Interface edits in a minibinder against an Alistipes DUF4406 domain-containing protein

The starting design is a 63-residue minibinder that lays two helices and a C-terminal loop against a DUF4406 domain-containing protein from Alistipes.

Target sequence: MDVYISGKISGKTQQEAEADFGKYAEIIQAAGHTPVNPMKNGLPFDAPWEDHMERDLEMLRASDAICLLPDWVESYGAKIELHQALEIRMPVLNDSNLRLYLEQANHQGVQQEDSRSKILRNIERSYQMQQRTIKDPSQKHNL

Starting binder sequence: PEDDRRELAEAFKLLLKLLFYLQNNDDSDDDFADFQEFFRRTFSRLLKRFLRIEEKKKYKYRR

Computed backbone of the complex, before any changes:
Amino acid sequence: MDVYISGKISGKTQQEAEADFGKYAEIIQAAGHTPVNPMKNGLPFDAPWEDHMERDLEMLRASDAICLLPDWVESYGAKIELHQALEIRMPVLNDSNLRLYLEQANHQGVQQEDSRSKILRNIERSYQMQQRTIKDPSQKHNL
Amino acid sequence: PEDDRRELAEAFKLLLKLLFYLQNNDDSDDDFADFQEFFRRTFSRLLKRFLRIEEKKKYKYRR
């Protein structure tokens, strides 16, 4: 299972941010799953905020779950990521439930069969929600 | 100002705990799935509204 790590980066040195995110990456990897770490998104640390955000959201949308670091509330970017996760029905985890959730997924074998299906399902549901908001095709003018 | 942000942060943490509870009962039938969907959409809408307020002050924030 691919687990995206979301938390505060601003106001931290590169070394501090790498350590904070790396701690959770180690937990995910030790549980037999794949960490998706925005500190390794392929961009220079000092790249524009918008470039980081765009790349990180791509990585998030390709993941199976989001894991919130304790400081996520202090981060504008992490709130955007949580909002995206809620929109695509991604499971939301934090430090208190991460290990248990990953153990249950291993026991059920979900990561192997469902990851591609989850991505496609999330895209389809997001499209259906947009259709519902944009237009009502059953509009009737009679009366 | 900072007290209001702290209260909002605590509110979001509580909403997150409830969301986690609902996720742990994901094997339920239609009625529970409908409630989970309603809660998720409501939480998403509240978060989006809060983000819009922060966006109006975006030169004061960083990721």
């Amino acid at each position: 299972m691919d687990v995206y790590i979301s938390g505060k980066i601003s106001g931290k040195t590169q070394q501090e941010a790498e350590a904070d995110f790396g701690k959770y990456a180690e937990i995910i990897q030790a549980a037999g799953h794949t960490p998706v770490n925005p500190m390794k998104n392929g961009l220079p640390f000092d790249a524009p905020w918008e470039d980081h955000m765009e790349r990180d959201l791509e990585m998030l949308r390709a993941s199976d779950a989001i894991c919130l670091l304790p400081d996520w509330v202090e981060s504008y970017g992490a709130k955007i990521e949580l909002h995206q996760a809620l929109e695509i029905r991604m499971p939301v985890l934090n430090d208190s439930n991460l290990r248990l959730y990953l153990e249950q997924a291993n026991h059920q074998g979900v990561q192997q069969e469902d990851s591609r299906s989850k991505i496609l399902r999330n895209i389809e549901r997001s499209y259906q929600m947009q259709q519902r908001t944009i237009k009502d095709p059953s509009q009737k003018h009679n009366l | 100002p900072e007290d209001d942000r702290r209260e909002l942060a605590e509110a979001f943490k509580l909403l997150l705990k409830l969301l986690f509870y609902l996720q742990n009962n994901d094997d339920s039938d239609d009625d529970f799935a409908d409630f989970q969907e309603f809660f998720r959409r409501t939480f998403s809408r509240l978060l989006k509204r809060f983000l819009r307020i922060e966006e109006k002050k975006k030169y004061k924030y960083r990721r």

Helix 1 of the binder sets F12, L16 and L19 against a hydrophobic patch formed by target L68, W72 and V92. Helix 2 follows the target helix that carries Y76, K79, H83 and L86, and the loop reaches target I9, S10 and W49. The structures and binding outcomes are all predictions, with no experimental measurements behind them. Each step edits the parent sequence, meaning the best design so far, and residues belong to the binder unless identified as the target's.

1. Against the target, the L47->M/L51->W/R62->F variant is predicted to perform worse than the parent sequence. In the parent, the two helix 2 leucines cover target Y76, K79, I80, L82 and H83, while the backbone of loop residue R62 hydrogen-bonds to target S10. The variant cannot be placed reliably. Larger side chains may fit poorly between the helices, but no single edit can be blamed.

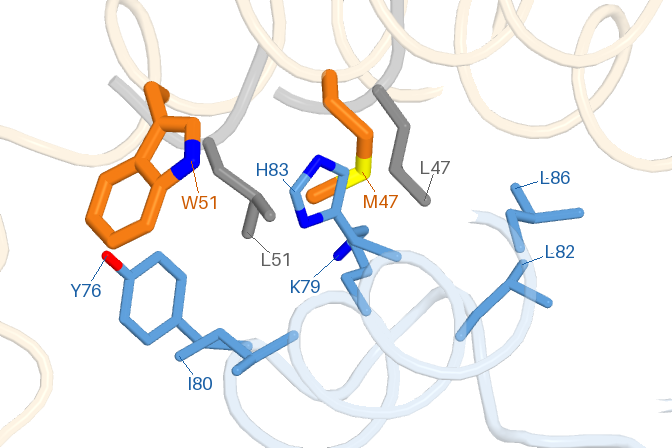
L47->M/L51->W overlaid on the parent pose near target Y76, K79 and H83, with old side chains gray, new ones orange and target residues blue. The close-ups each come from a single predicted structure, whose polar contacts are dashed; the discussion ignores those that don't recur across predictions.

2. F12->N is a predicted regression from the parent sequence. F12 in helix 1 rests against target W72, and the asparagine variant has no dependable binding geometry. A polar amide is plausibly a poor partner for the indole ring.

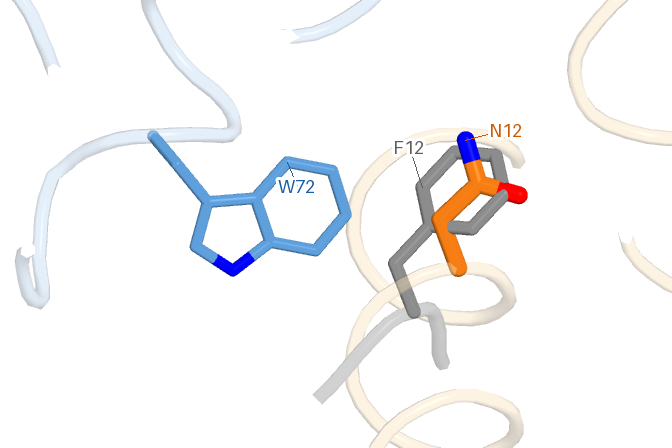
F12->N beside target W72.

3. The computed effect of E54->Q on binding is unfavorable. E54 in helix 2 lies against target Y76 and forms a salt bridge with target K79. The variant's placement is uncertain, but glutamine keeps roughly the same size while removing the charge, which points to the salt bridge as the loss.

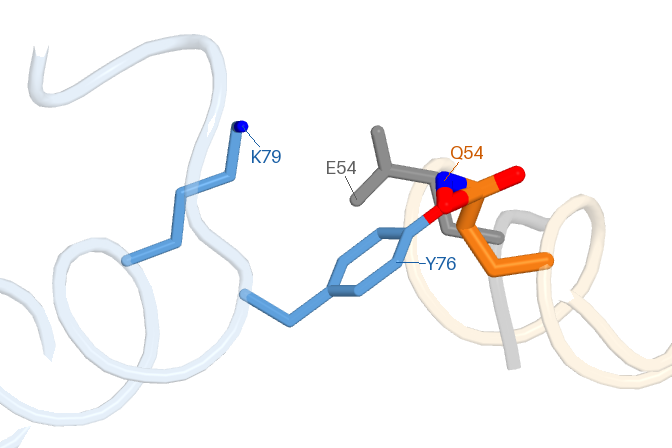
E54->Q with target Y76 and K79.

4. The modelled outcome of L16->Y for engagement of the target is a loss. L16 in helix 1 nestles among target L68, W72 and V92. No trustworthy complex emerges with tyrosine, whose larger ring and hydroxyl may not suit this nonpolar patch.

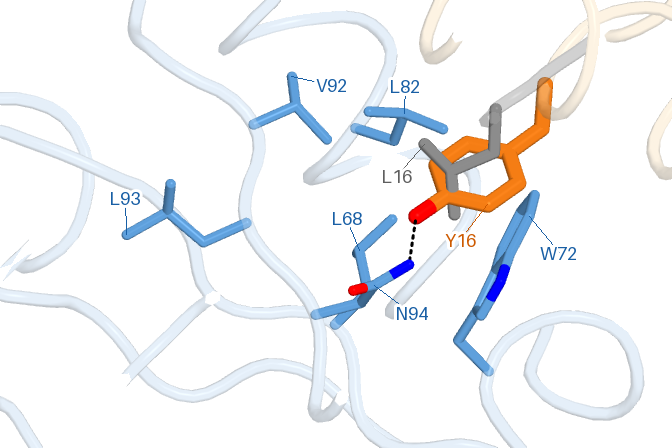
L16->Y among target L68, W72 and V92.

5. The S44->A variant is predicted to perform better than the parent sequence. S44 in helix 2 hydrogen-bonds to target H83 and E87 and touches target L86; alanine keeps only the last contact. Elsewhere, R41 leaves target M129, and Y61 leaves target W49 and Y76. Alanine's preference for helices and its lower cost of burial may outweigh the lost bonds. The edit is carried forward.

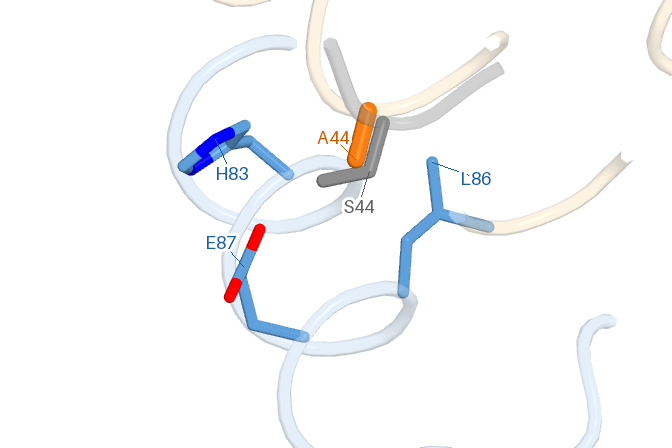
S44->A facing target H83, L86 and E87.

6. E54->D brings essentially no predicted change from the parent sequence and is not kept. Aspartate preserves both the contact with target Y76 and the salt bridge to target K79, although K48 parts from target H83. Set beside step 3, this suggests that charge matters more than length at position 54.

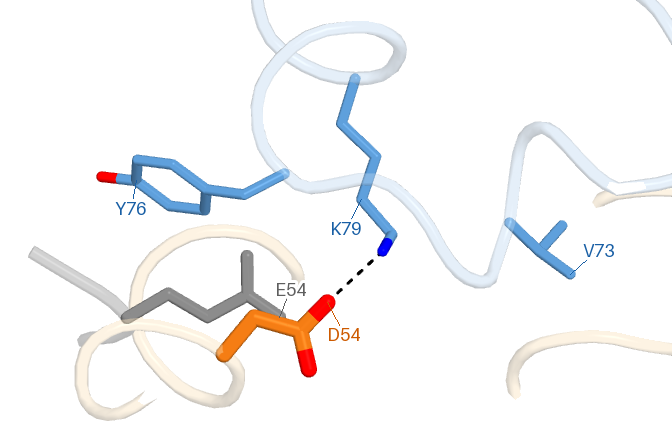
E54->D near target V73, Y76 and K79.

7. The expected effect of L47->N on binding is strongly unfavorable. L47 sits against target K79, L82 and H83, at the middle of the helix 2 interface, and the variant finds no well-defined position. Asparagine is close to leucine in size, so burial of a polar group is a likely cause.

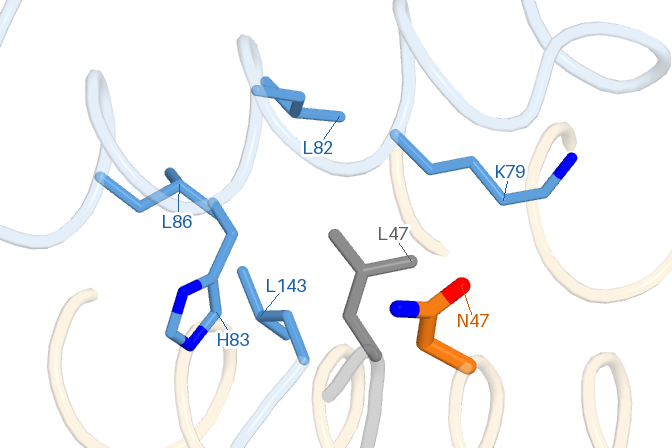
L47->N with target K79, L82, H83 and L86.

8. For engagement of the target, the predicted outcome of R40->K/Y59->V is a large loss. R40 in helix 2 lies along target R89 and hydrogen-bonds to the backbone of target M90, while Y59 in the loop now touches target W49 and Y76. The new contacts cannot be read with confidence. Lysine may fail to reproduce the bonding of arginine's flat guanidinium group, though the two edits are not separated here.

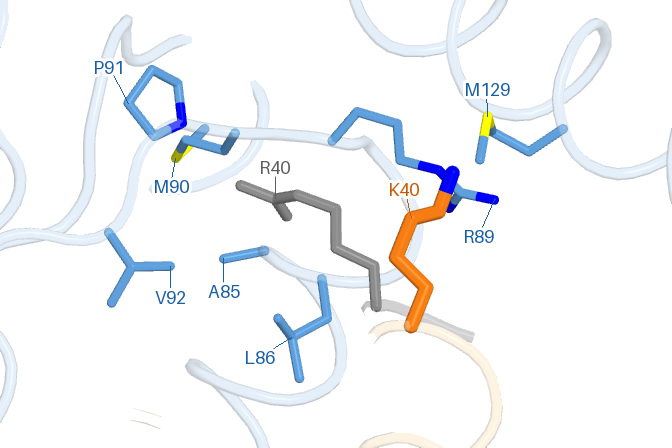
R40->K overlaid on the parent pose, near target L86, R89 and M90.

9. Against the target, the Y59->L variant is computed to be on par with the parent sequence, which stays in place. Leucine gives up tyrosine's contacts with target W49 and Y76 and makes no lasting ones of its own. Those contacts therefore seem dispensable, shifting suspicion in step 8 toward R40->K.

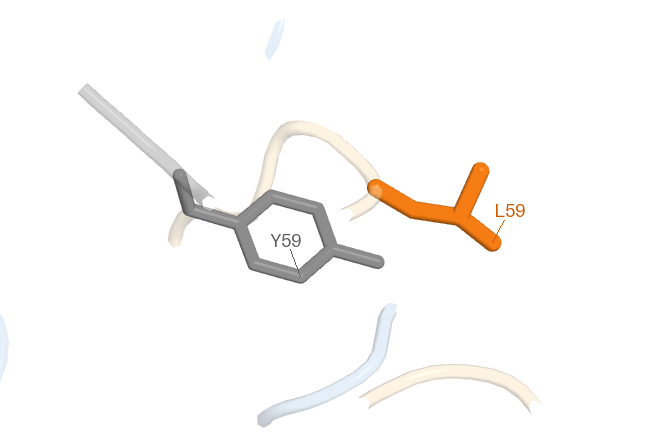
Y59->L with the old binder overlaid on the new pose and no target residue close enough to draw.

10. L16->F/Q23->N/K48->E is a modelled regression from the parent sequence. Beforehand, L16 meets target L68 and W72, Q23 touches target P91 and bonds to the backbone of target V92, and K48 leans on target H83. The variant's arrangement is unresolved. An aromatic ring at 16 may crowd its site, as suspected in step 4, but the shorter amide or the reversed charge could also contribute.

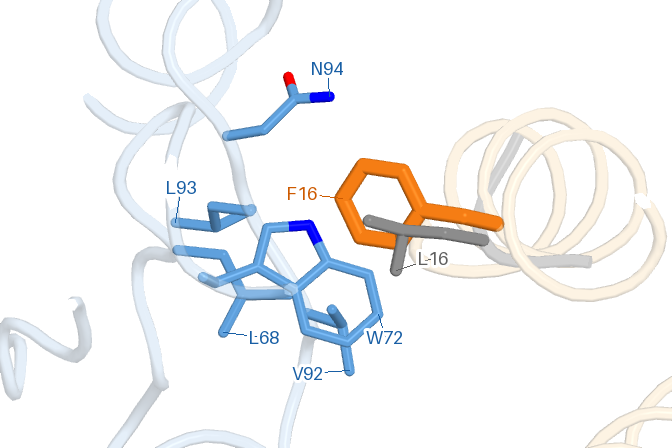
L16->F beside target L68, W72 and V92.

11. The predicted effect of A44->L/K48->T on binding is unfavorable. A44 and K48, a turn apart on helix 2, touch target L86 and H83 respectively, and the variant cannot be positioned with any certainty. Leucine may be too large for position 44, although this step does not distinguish its effect from that of threonine.

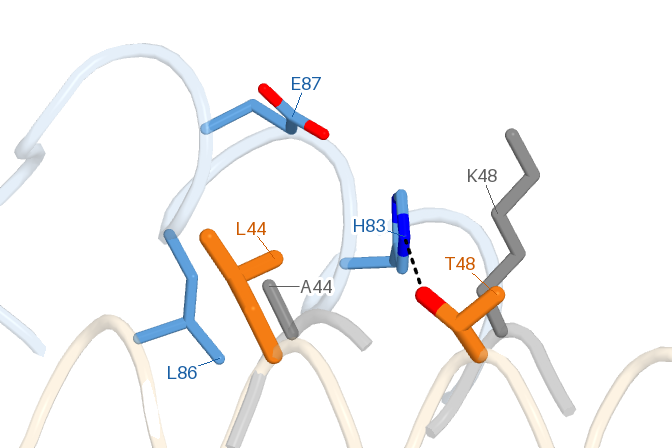
A44->L/K48->T opposite target H83, L86 and E87.

12. The computed outcome of R63->L is no appreciable change, and arginine stays. In the parent, this terminal residue forms salt bridges with target D56 and E81, hydrogen-bonds to target Y4, G7 and S10, and touches target I9, W49, M53 and G77. Leucine holds none of these, and Y59 also leaves target Y76. The contacts do not explain why so much can be lost at so little cost.

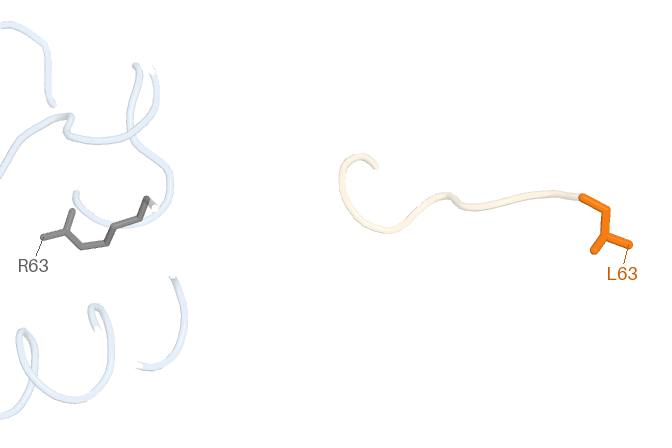
R63->L with the old binder overlaid on the new pose and no target residue within drawing range.

13. The R40->Q/L47->I variant is predicted to perform far worse than the parent sequence. The edits alter both the arginine that bonds to the backbone of target M90 and the leucine seated on target K79, L82 and H83, and no reliable complex results. Glutamine's shorter reach or isoleucine's branching near the backbone could be responsible; both positions also figure in earlier large losses.

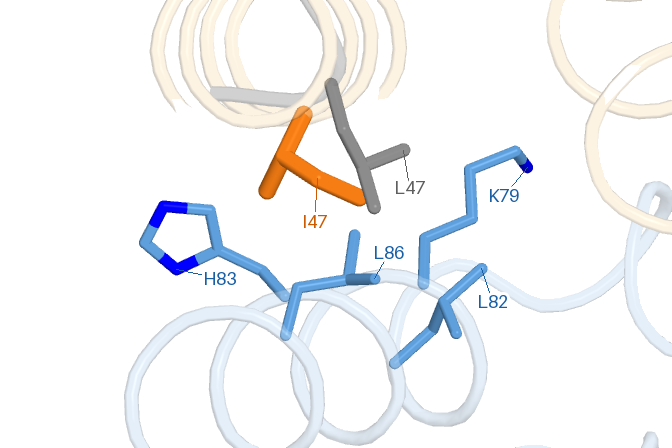
L47->I overlaid on the parent pose, with target K79, L82, H83 and L86.

14. K13->R/F20->K/Y59->E is a large predicted regression from the parent sequence. In the parent, K13 only grazes target V73, F20 rests on target N97, and Y59 meets target W49 and Y76. Where the variant sits is unclear. Since position 59 tolerates leucine, the cause may be the arrival of charge at 20 or 59, but no edit is isolated.

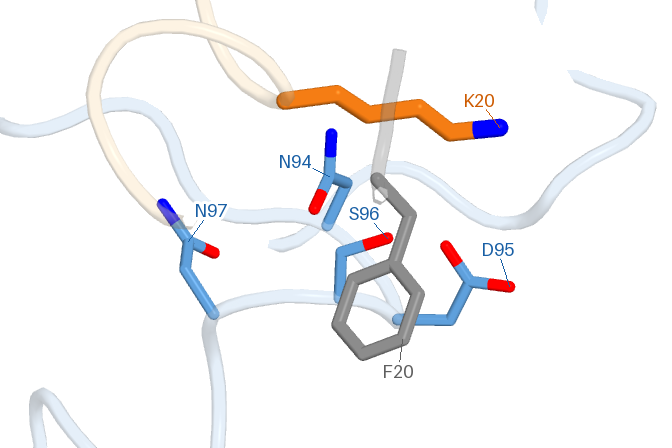
F20->K near target N94, D95, S96 and N97.

15. The modelled effect of F20->I/R62->Q on binding is strongly favorable. In helix 1, I20 keeps the contact with target N97 and adds target N94. In the loop, R62 touches target I9, F45 and H52 and hydrogen-bonds to target P38 and H52, whereas Q62 lies against target S10; Y59 also loses target Y76. A better fit at 20 or a repositioned loop could account for the gain, and both edits are carried forward.

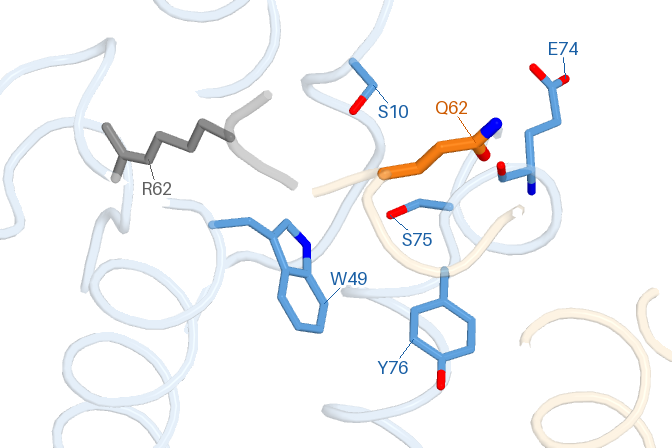
R62->Q with the old binder overlaid on the new pose, near target S10, W49 and Y76.

16. For engagement of the target, K17->A/E54->D is expected to make no real difference, and neither edit is kept. Position 17 in helix 1 has no persistent target contact in either form, while D54 retains target Y76 and the salt bridge to target K79. F50 gains target V73 and E55 gains target Y76, but L19 loses target V92. Either acid again appears adequate at 54.

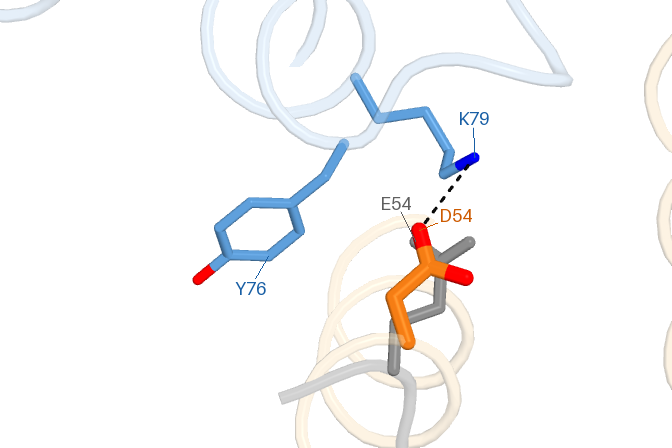
E54->D beside target Y76 and K79.

17. Against the target, the F12->A/N24->D/K48->T variant is predicted to perform better than the parent sequence. F12 by now only brushes target W72 and V73, whereas A12 settles against that tryptophan. T48 turns a packing contact with target H83 into a hydrogen bond, and position 24 remains at the fringe of target N97. F50 gains target V73, while A9, R41 and A44 lose target V73, T133 and L86 respectively. All three edits are carried forward, with the credit undivided. The result suggests that step 2 reflects asparagine's polarity or weak helix preference more than the missing ring, and that A44->L is the likelier liability in step 11.

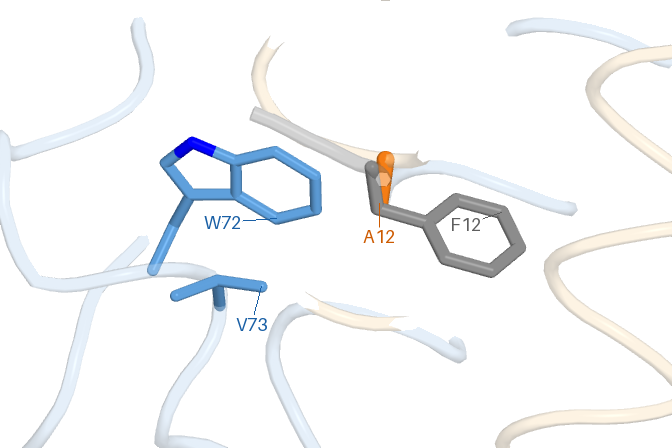
F12->A with target W72 and V73.

18. Y61->G amounts to no computed change from the parent sequence and is not adopted. Glycine abandons tyrosine's contacts with target W49 and E50, Q62 loses a backbone hydrogen bond to target G77, and R40 moves away from the like-charged target R89. Relief of that repulsion might offset the losses, or the loop contacts may simply contribute little.

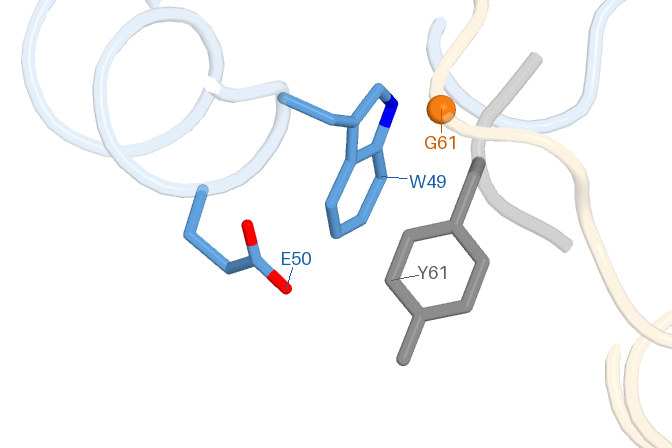
Y61->G near target W49 and E50.

19. The predicted effect of D4->E/A9->K on binding is about null, so the parent sequence stands. Both positions lie in helix 1, and neither acid at 4 engages the target consistently. A9 skims target V73, whereas K9 lies against target V73 and E74 and forms a salt bridge with the latter. That ion pair may only just repay the cost of desolvating and ordering a lysine.

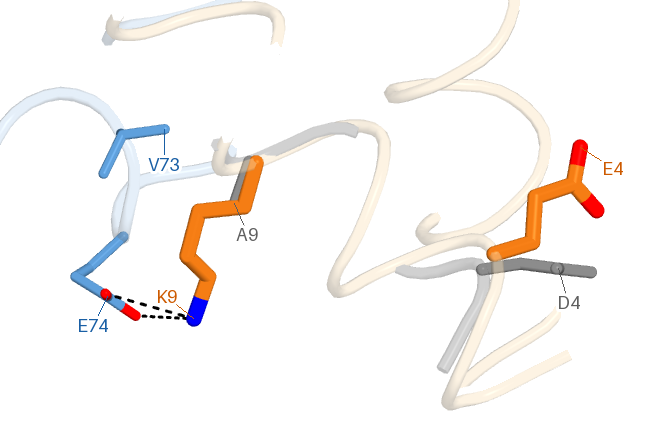
D4->E/A9->K with target V73 and E74.

The best design overall is that of step 17, which carries F12->A/F20->I/N24->D/S44->A/K48->T/R62->Q. It is predicted to bind far better than the starting design, and its interface is modelled with confidence.

Final binder sequence: PEDDRRELAEAAKLLLKLLIYLQDNDDSDDDFADFQEFFRRTFARLLTRFLRIEEKKKYKYQR

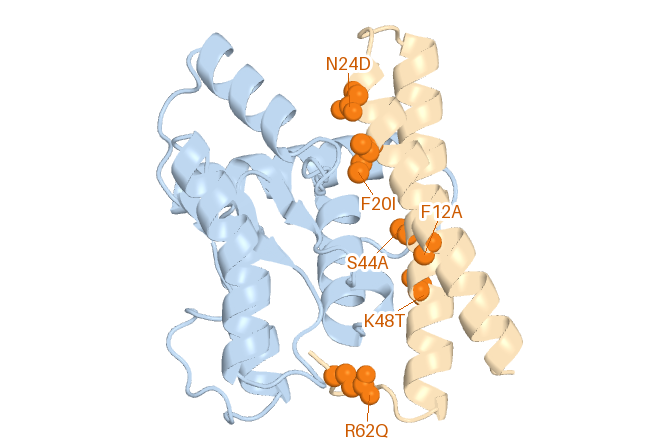
The whole final complex, with the target pale blue, the binder pale orange and side chains that differ from the start as orange spheres.

The predictions favor a binder that holds this target mainly through its two helices. On helix 2, F43, L47, F50 and L51 form a hydrophobic face along the target helix from V73 to L86. The favored choices on this helix are leucine at 47, a small alanine at 44, and either acid at 54 to pair with target K79. Arginine is best retained at 40, although its replacements occur only alongside other edits, and threonine at 48 can hydrogen-bond to target H83.

On helix 1, the favored design presents aliphatic side chains: A12 and L16 at target W72, L19 at target V92, and I20 at target N94 and N97, with Q23 bonding to the target backbone. Loop positions 59, 61 and 63 can each surrender their contacts at little predicted cost, while glutamine at 62 is supported only jointly with I20. The predictions argue against asparagine at 12 or 47, aromatic rings at 16 and loss of the negative charge at 54, and, less certainly, against added bulk at 44 or 51 and a positive charge at 20.